# Editing a minibinder against a bacterial TOBE domain-containing protein

The starting design was a minibinder of 66 residues, modelled with a helix and a small sheet resting against a bacterial TOBE domain-containing protein.

Target sequence: MVTHDQEEALTMADRILVMDKGRLAQNGSPFDIYDRPATPFVAAFIGSMNFLQNAVKVGDAVYRVGGCDLQIKGENGTRREAVGSSATIAIRPEDIMIWADRREAHNTVLTEVQRIEYRGSIFRVGLQLKACNENTALVEADVPSEKIRRLNICPAMALPVQFPMDRLRVYSA

Starting design: MSEEEKEALDEILETLDEMDEDGKEVVIGEPLREILEEIEDKDFIAEELLKIDDKNAIYELRPKKR

Predicted starting complex, target first:
Amino acid sequence: MVTHDQEEALTMADRILVMDKGRLAQNGSPFDIYDRPATPFVAAFIGSMNFLQNAVKVGDAVYRVGGCDLQIKGENGTRREAVGSSATIAIRPEDIMIWADRREAHNTVLTEVQRIEYRGSIFRVGLQLKACNENTALVEADVPSEKIRRLNICPAMALPVQFPMDRLRVYSA
Amino acid sequence: MSEEEKEALDEILETLDEMDEDGKEVVIGEPLREILEEIEDKDFIAEELLKIDDKNAIYELRPKKR
Repeated sequence: MVTHDQEEALTMADRILVMDKGRLAQNGSPFDIYDRPATPFVAAFIGSMNFLQNAVKVGDAVYRVGGCDLQIKGENGTRREAVGSSATIAIRPEDIMIWADRREAHNTVLTEVQRIEYRGSIFRVGLQLKACNENTALVEADVPSEKIRRLNICPAMALPVQFPMDRLRVYSA
Repeated sequence: MSEEEKEALDEILETLDEMDEDGKEVVIGEPLREILEEIEDKDFIAEELLKIDDKNAIYELRPKKR
């Protein structure tokens, strides 16, 4: 469970070094670690992260998770993989956009609201991706309380969301 | 210590050597006791700030005060 004490310790540091199984997984500023986590371990460790397992590369910078094709930007190291390679796709709850402008939005996916958890100025909303196969396809999005009320977001509601291309990360399986 | 662990220690110590006297460095994860002991043997303090789970903790590293 992430606490205020944990967040405070991390944000006060000038540098963070993350150790994973005796190796140095990442060395960087708090912002670098949070914004560009080098591995799934680092990504899971600092802040919250959604992991979409069992993605398959289907094109240049395009990954399929279930029935959803997601276009991804800016991940040079992972783009060397051959089409057909397995990957894990990641995105943070605060980066998932609820009801984006559809005219120019990439990566728009229909979801169904499964649960809503109050967390103060935001709610953490559990969303079931509707186009995914039998693999686990539940993600969490952080939604401002005012948007919950304005859109009457409630369980079982259909909710289109967008995964911004520049906020998705790709890790080799 | 394995070679990977020795390389990690070397990088930790190099980063500490470059740090300002006021700087604060945090190590997260499962550092081995040997790594923590080597850090303290080199005149740095490694203080456990918070245990995260059975394996992982947050450690603050800083120079010993004179």

The binder's first strand paired with a target strand, Val26 and Ile28 making backbone hydrogen bonds to the target's Arg15, Leu17 and Met19. The binder's first helix lay over the target's Leu17, Met19 and Leu24, while binder residues Leu50, Ile52 and Ile58 reached a helical patch around the target's Gln6, Leu10 and Phe45.

All structures and binding outcomes here were computed, and none was measured. Each round tested swaps on the parent sequence, the best design up to that point.

## Round 1: leucine in place of Val27

Leucine at this first-strand position was predicted to boost binding. Valine had only grazed the target's Leu17 and Met19, whereas leucine packed against both, and the binder's Thr15 also settled onto that leucine of the target. The longer side chain probably buried more of this greasy patch. Leu27 joined the parent sequence.

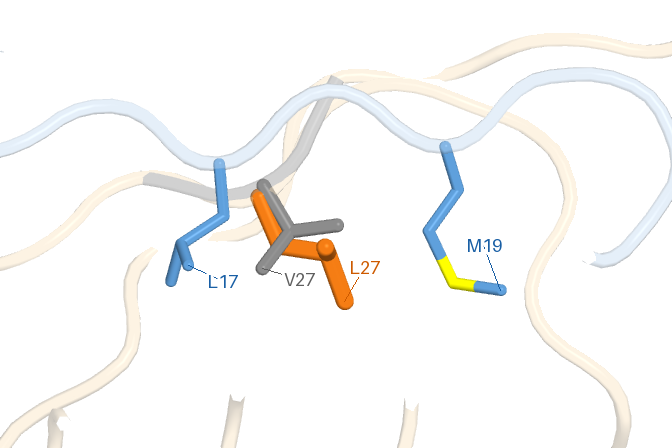
Leucine in place of Val27 beside the target's Leu17 and Met19, with the old side chain gray, the new one orange and target residues blue. Dashes in these pictures mark polar contacts in a single prediction; the text counts only contacts that most of the models share.

## Round 2: aspartate in place of Glu4

This swap, early in the first helix, left the ranking about level. Glutamate had rested on the target's Arg23, and aspartate kept that contact and formed a salt bridge. Either acid suits a positive neighbor, and the swap was not kept.

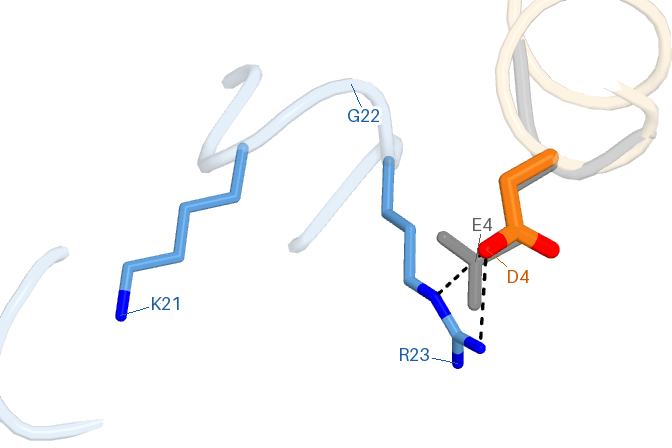
Aspartate in place of Glu4, with the target's Lys21, Gly22 and Arg23.

## Round 3: aspartate in place of Glu4, alanine in place of Val26

The pair ranked far lower than the parent sequence, and no reliable binding arrangement emerged. Val26 had sat in the paired strand, its side chain against the target's Ala13. Since Asp4 alone had been harmless, suspicion fell on the smaller alanine, which may have left the strand poorly supported in this setting.

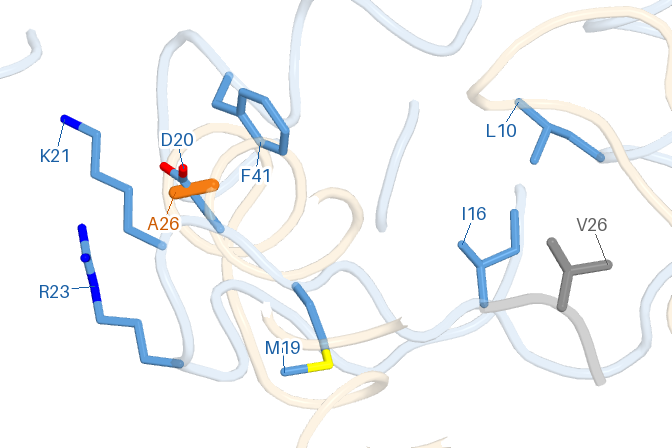
Alanine in place of Val26, with the variant laid onto the earlier pose and target residues including Leu10, Ile16 and Met19 drawn.

## Round 4: alanine in place of Val26, lysine in place of Leu50

These swaps were expected to reduce affinity sharply. Beyond trimming the side chain that met the target's Ala13, they put a charge in the second strand, where leucine had leaned on the target's Gln6. The variant could not be docked with confidence, so neither swap's share was clear.

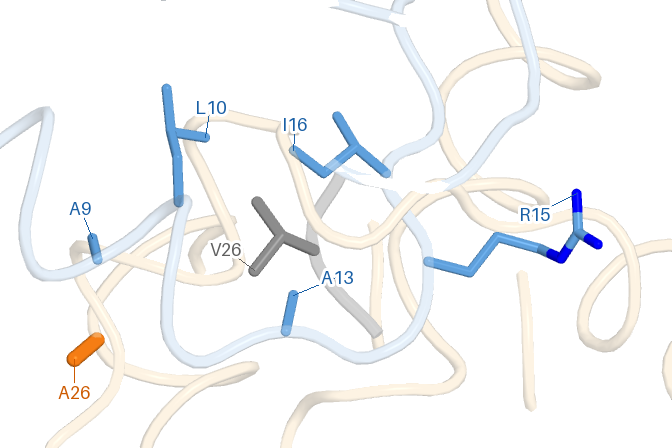
Alanine in place of Val26, with the variant superimposed on the earlier pose near the target's Ala13, Arg15 and Ile16.

## Round 5: arginine in place of Glu11, proline in place of Thr15

This first-helix pair underperformed badly in silico, leaving no trustworthy pose. Both original residues had hydrogen-bonded to the target's Asn27, with Glu11 also lying on the target's Leu24, and Thr15 on its Arg15 and Leu17. Proline tends to break helices and arginine reversed a charge, so either could have been responsible.

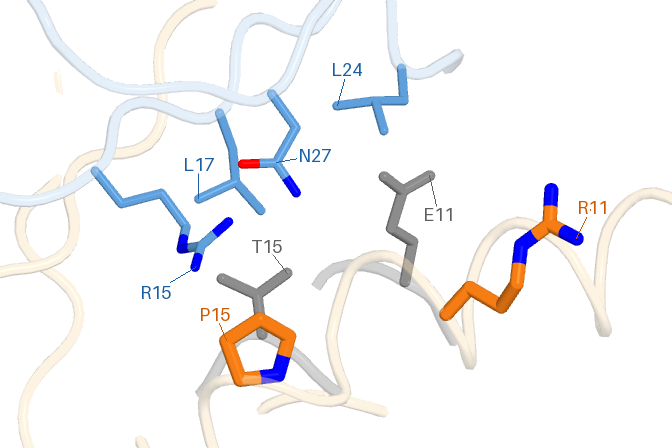
Arginine in place of Glu11 and proline in place of Thr15, with the target's Arg15, Leu17, Leu24 and Asn27.

## Round 6: isoleucine in place of Glu60

Isoleucine in the third strand made little difference to predicted binding. Glutamate had no consistent partner, and its replacement merely brushed the target's Ala9 and Met12. Meanwhile, the binder's Ile52 and Ile58 lost touch with the target's Gln6 and Leu10, respectively. The parent sequence stayed.

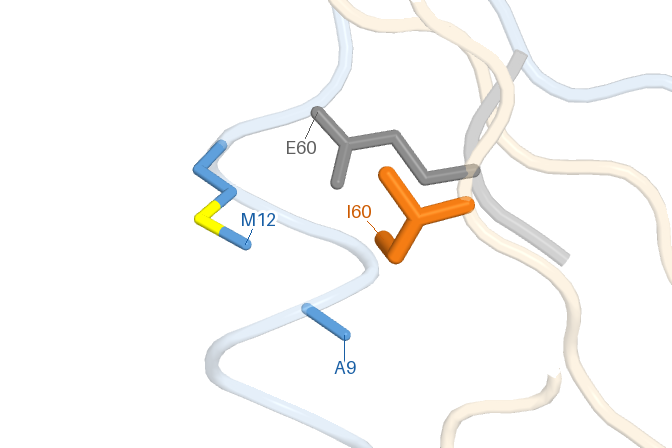
Isoleucine in place of Glu60, near the target's Ala9 and Met12.

## Round 7: lysine in place of Leu50

On its own, the lysine ranked lower. It traded leucine's packing on the target's Gln6 for a salt bridge to the target's Asp5. Some new contacts formed with the target's Met12, but the binder's Ile28 left the target's Leu10 and Val18, and Thr15 left its Leu17. In this background, the charge pair apparently did not repay the lost packing.

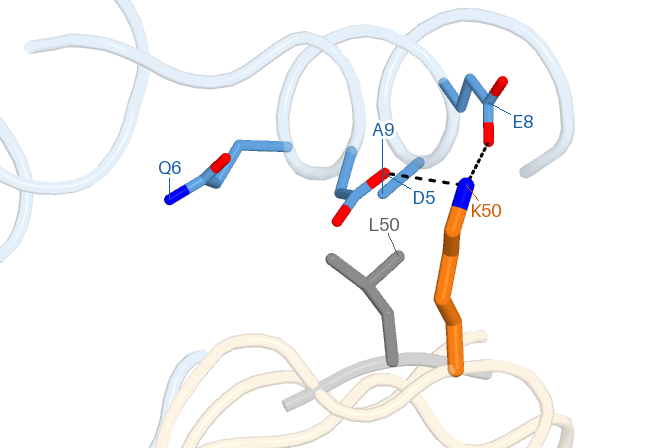
Lysine in place of Leu50, with the target's Asp5, Gln6, Glu8 and Ala9.

## Round 8: lysine in place of Ile12, proline in place of Glu25

Together these were predicted to diminish binding greatly, and the binder adopted a different pose. In the first helix, Ile12 had lightly touched the target's Leu17, Met19 and Leu24, while lysine found no lasting partner. In the first strand, Glu25 had lain against the target's Arg15, while proline only skimmed its Arg23. A charge beside a nonpolar patch and a proline in a pairing strand were both plausible causes.

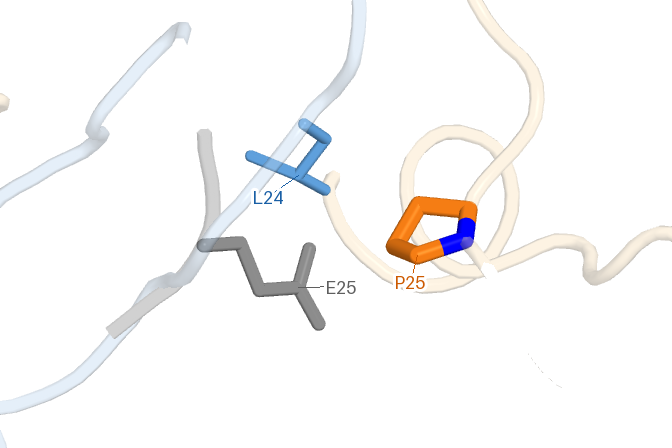
Proline in place of Glu25, with the old binder laid onto the new pose and the target's Leu24 drawn.

## Round 9: aspartate in place of Glu5, asparagine in place of Glu30

The variant ranked alongside the parent sequence and was not kept. The first helix's Glu5 had packed and hydrogen-bonded at the target's Gly22, which aspartate hardly reached. Loop residue 30 lost a faint contact with the target's Met19. These edge contacts seemed to matter little.

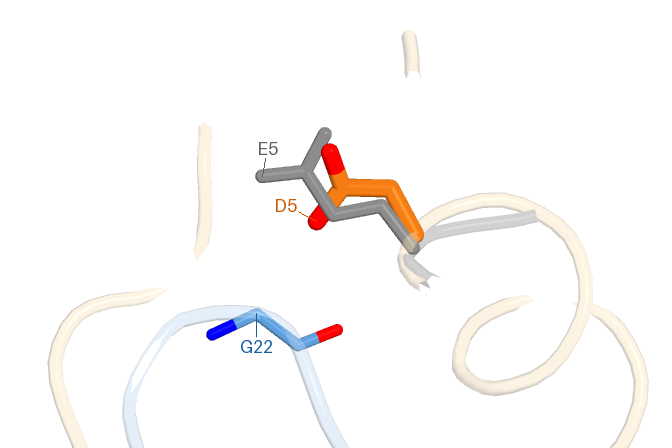
Aspartate in place of Glu5, beside the target's Gly22.

## Round 10: threonine in place of Ile52

Expected affinity was essentially unchanged by this loop swap. The smaller, more polar threonine held on to the target's Gln6 but gave up its Phe45, suggesting that this contact with the ring was dispensable. Ile52 remained.

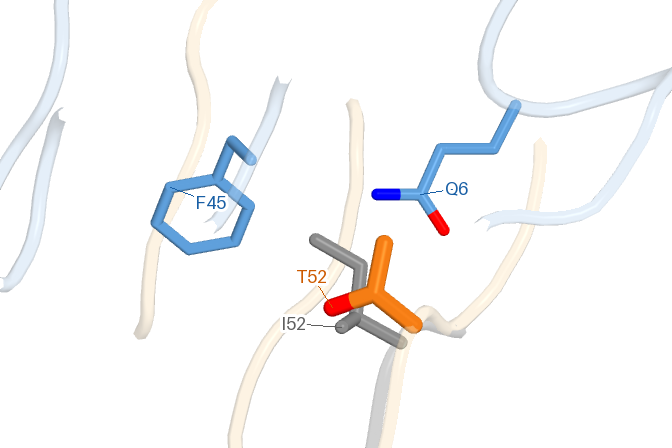
Threonine in place of Ile52, with the target's Gln6 and Phe45.

## Round 11: valine in place of Glu25, alanine in place of Val26

These adjacent first-strand swaps outperformed the parent sequence in silico, and both were carried forward. Position 25 moved from the target's Arg15 to its Leu17. Ala26 gave up packing on the target's Ala13 but preserved the backbone bonds to its Arg15 and Leu17. Elsewhere, the binder's Ile12 packed on the target's Leu17, and Glu18 formed a salt bridge with its Arg15.

Ala26 had appeared in two very poor variants, so context evidently mattered. Valine favors strands and suits a nonpolar neighbor, and at position 25 it may have restored support lost next door. Neither swap was tested alone.

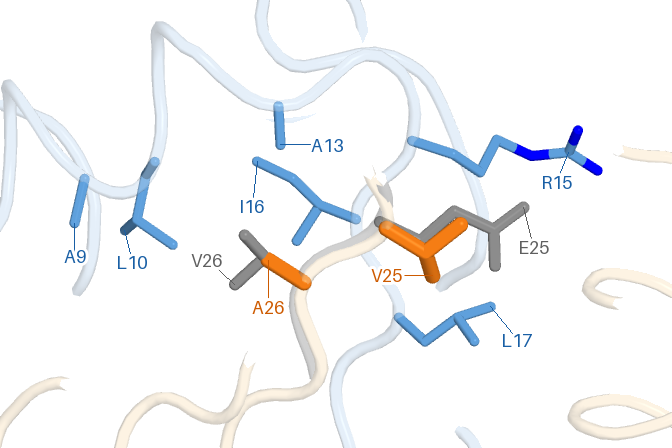
Valine in place of Glu25 and alanine in place of Val26, with target residues including Ala13, Arg15, Ile16 and Leu17.

## Round 12: lysine in place of Leu50, leucine in place of Ile58

The pair ranked about even with the new parent sequence and was set aside. Lys50 left the target's Gln6 and formed salt bridges with its Asp5 and Glu8, while third-strand position 58 shifted from the target's Gln6 and Leu10 to its Glu8 and Ala9. The binder's Ile28 again lost the target's Leu10, but Glu30 gained backbone bonds to its Met19 and Gly22. Such gains may have offset the cost seen in round 7, though the parent had changed too.

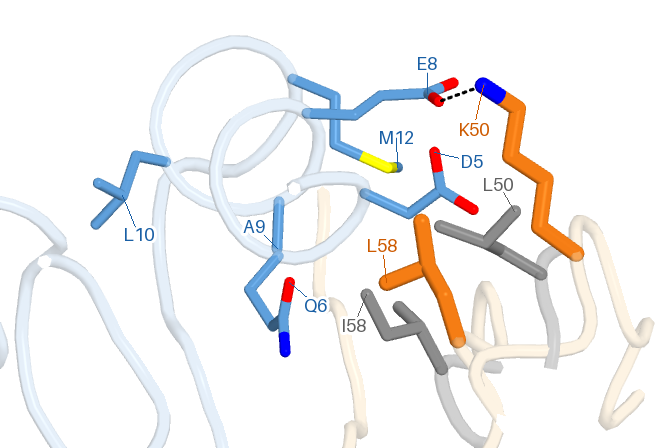
Lysine in place of Leu50 and leucine in place of Ile58, with target residues including Asp5, Gln6, Glu8 and Leu10.

## Round 13: glycine in place of Asp20

Predicted binding held steady with glycine in this loop. Neither residue made regular contact with the target, which probably explains the indifference. Asp20 stayed.

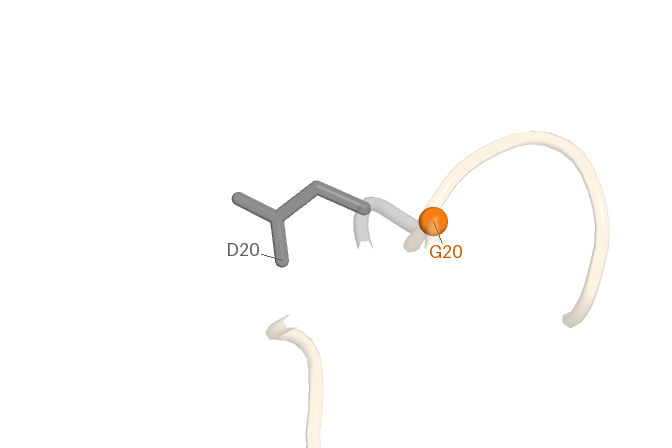
Glycine in place of Asp20, with no target residue close enough to draw.

## Round 14: arginine in place of Leu27

Arginine ranked far lower, with no credible pose. Leucine had covered the target's Leu17 and Met19 from the first strand, and a charged group would be costly to bury there. Together with round 1, this pointed to a need for a sizable nonpolar side chain.

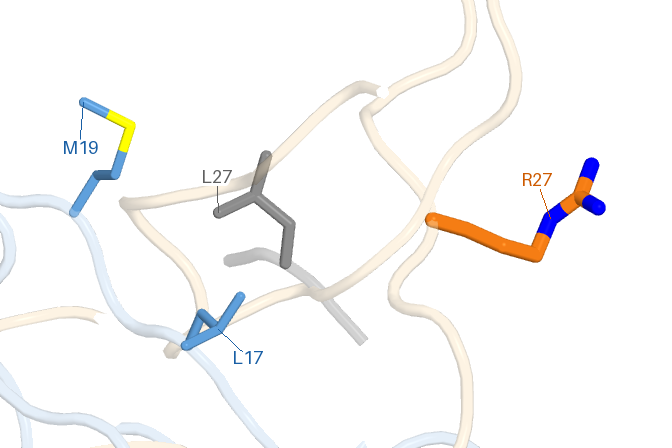
Arginine in place of Leu27, with the variant laid onto the earlier pose beside the target's Leu17 and Met19.

## Round 15: aspartate in place of Glu4

On the updated parent sequence, this swap again left the ranking much as it was. Glutamate had loosely touched the target's Lys21, Gly22 and Arg23, and aspartate made a salt bridge to that arginine. The bridge was perhaps too exposed to add much, and Glu4 was retained.

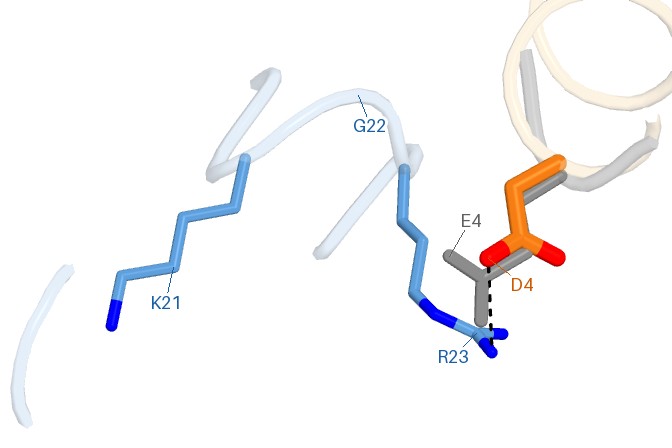
Aspartate in place of Glu4, next to the target's Lys21, Gly22 and Arg23.

## Round 16: valine in place of Ile12, isoleucine in place of Glu60

This combination was expected to reduce affinity. Valine still packed on the target's Leu17, and Ile60 grazed its Ala13 where glutamate had no stable contact. Despite gains elsewhere, the binder's Val25 lost the target's Leu17, and Leu27 lost its Met19. Ile60 had been neutral on an earlier parent, so the shorter helix residue may have loosened this cluster, but it was not tested alone.

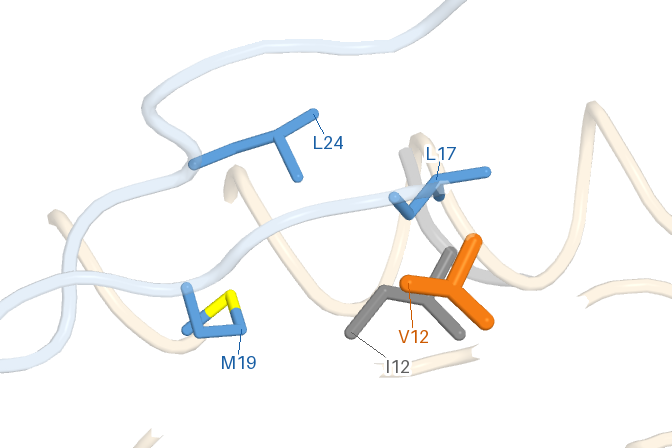
Valine in place of Ile12, with the target's Leu17, Met19 and Leu24.

## What this target wants from a binder

The best design came from round 11, carrying Val25, Ala26 and Leu27. It ranked far higher than the start, with a confidently predicted interface.

Final design: MSEEEKEALDEILETLDEMDEDGKVALIGEPLREILEEIEDKDFIAEELLKIDDKNAIYELRPKKR

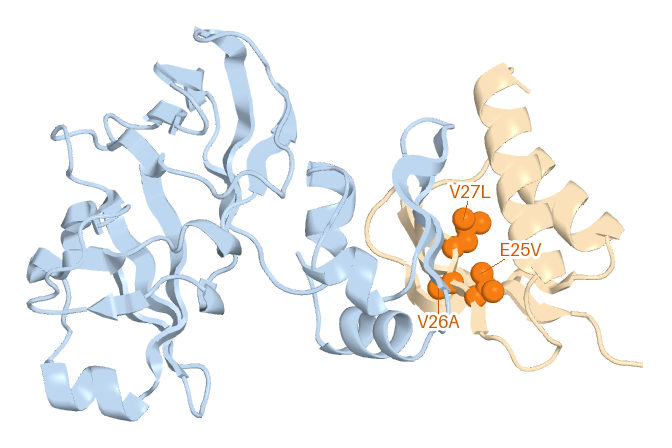
The final complex, with the target pale blue, the binder pale orange and side chains changed from the start as orange spheres.

The predictions favored a binder strand paired through residues 24, 26 and 28 with the target's backbone from Asp14 to Met19, and nonpolar cover for the target's Leu17 and Met19. That meant leucine at binder position 27, supported by valine at 25 and isoleucine at 12. Alanine at 26 was favored only alongside Val25.

The binder's Ile28, never varied, packed against the target's Leu10, Ile16, Val18 and Phe45. Polar Glu11 and Thr15 anchored the helix at the target's Asn27, while nonpolar Leu50 and Ile58 covered its Gln6. Binder positions 4, 5, 20, 30, 52 and 60 tolerated the swaps tried, at least in some settings.

The predictions argued against charge at position 27 and, less directly, against charge at 12 or proline in the contacting helix and strand. Swaps that offered salt bridges at the rim brought no predicted gain, so the priority was to preserve the strand pairing and fill the nonpolar patch beside it.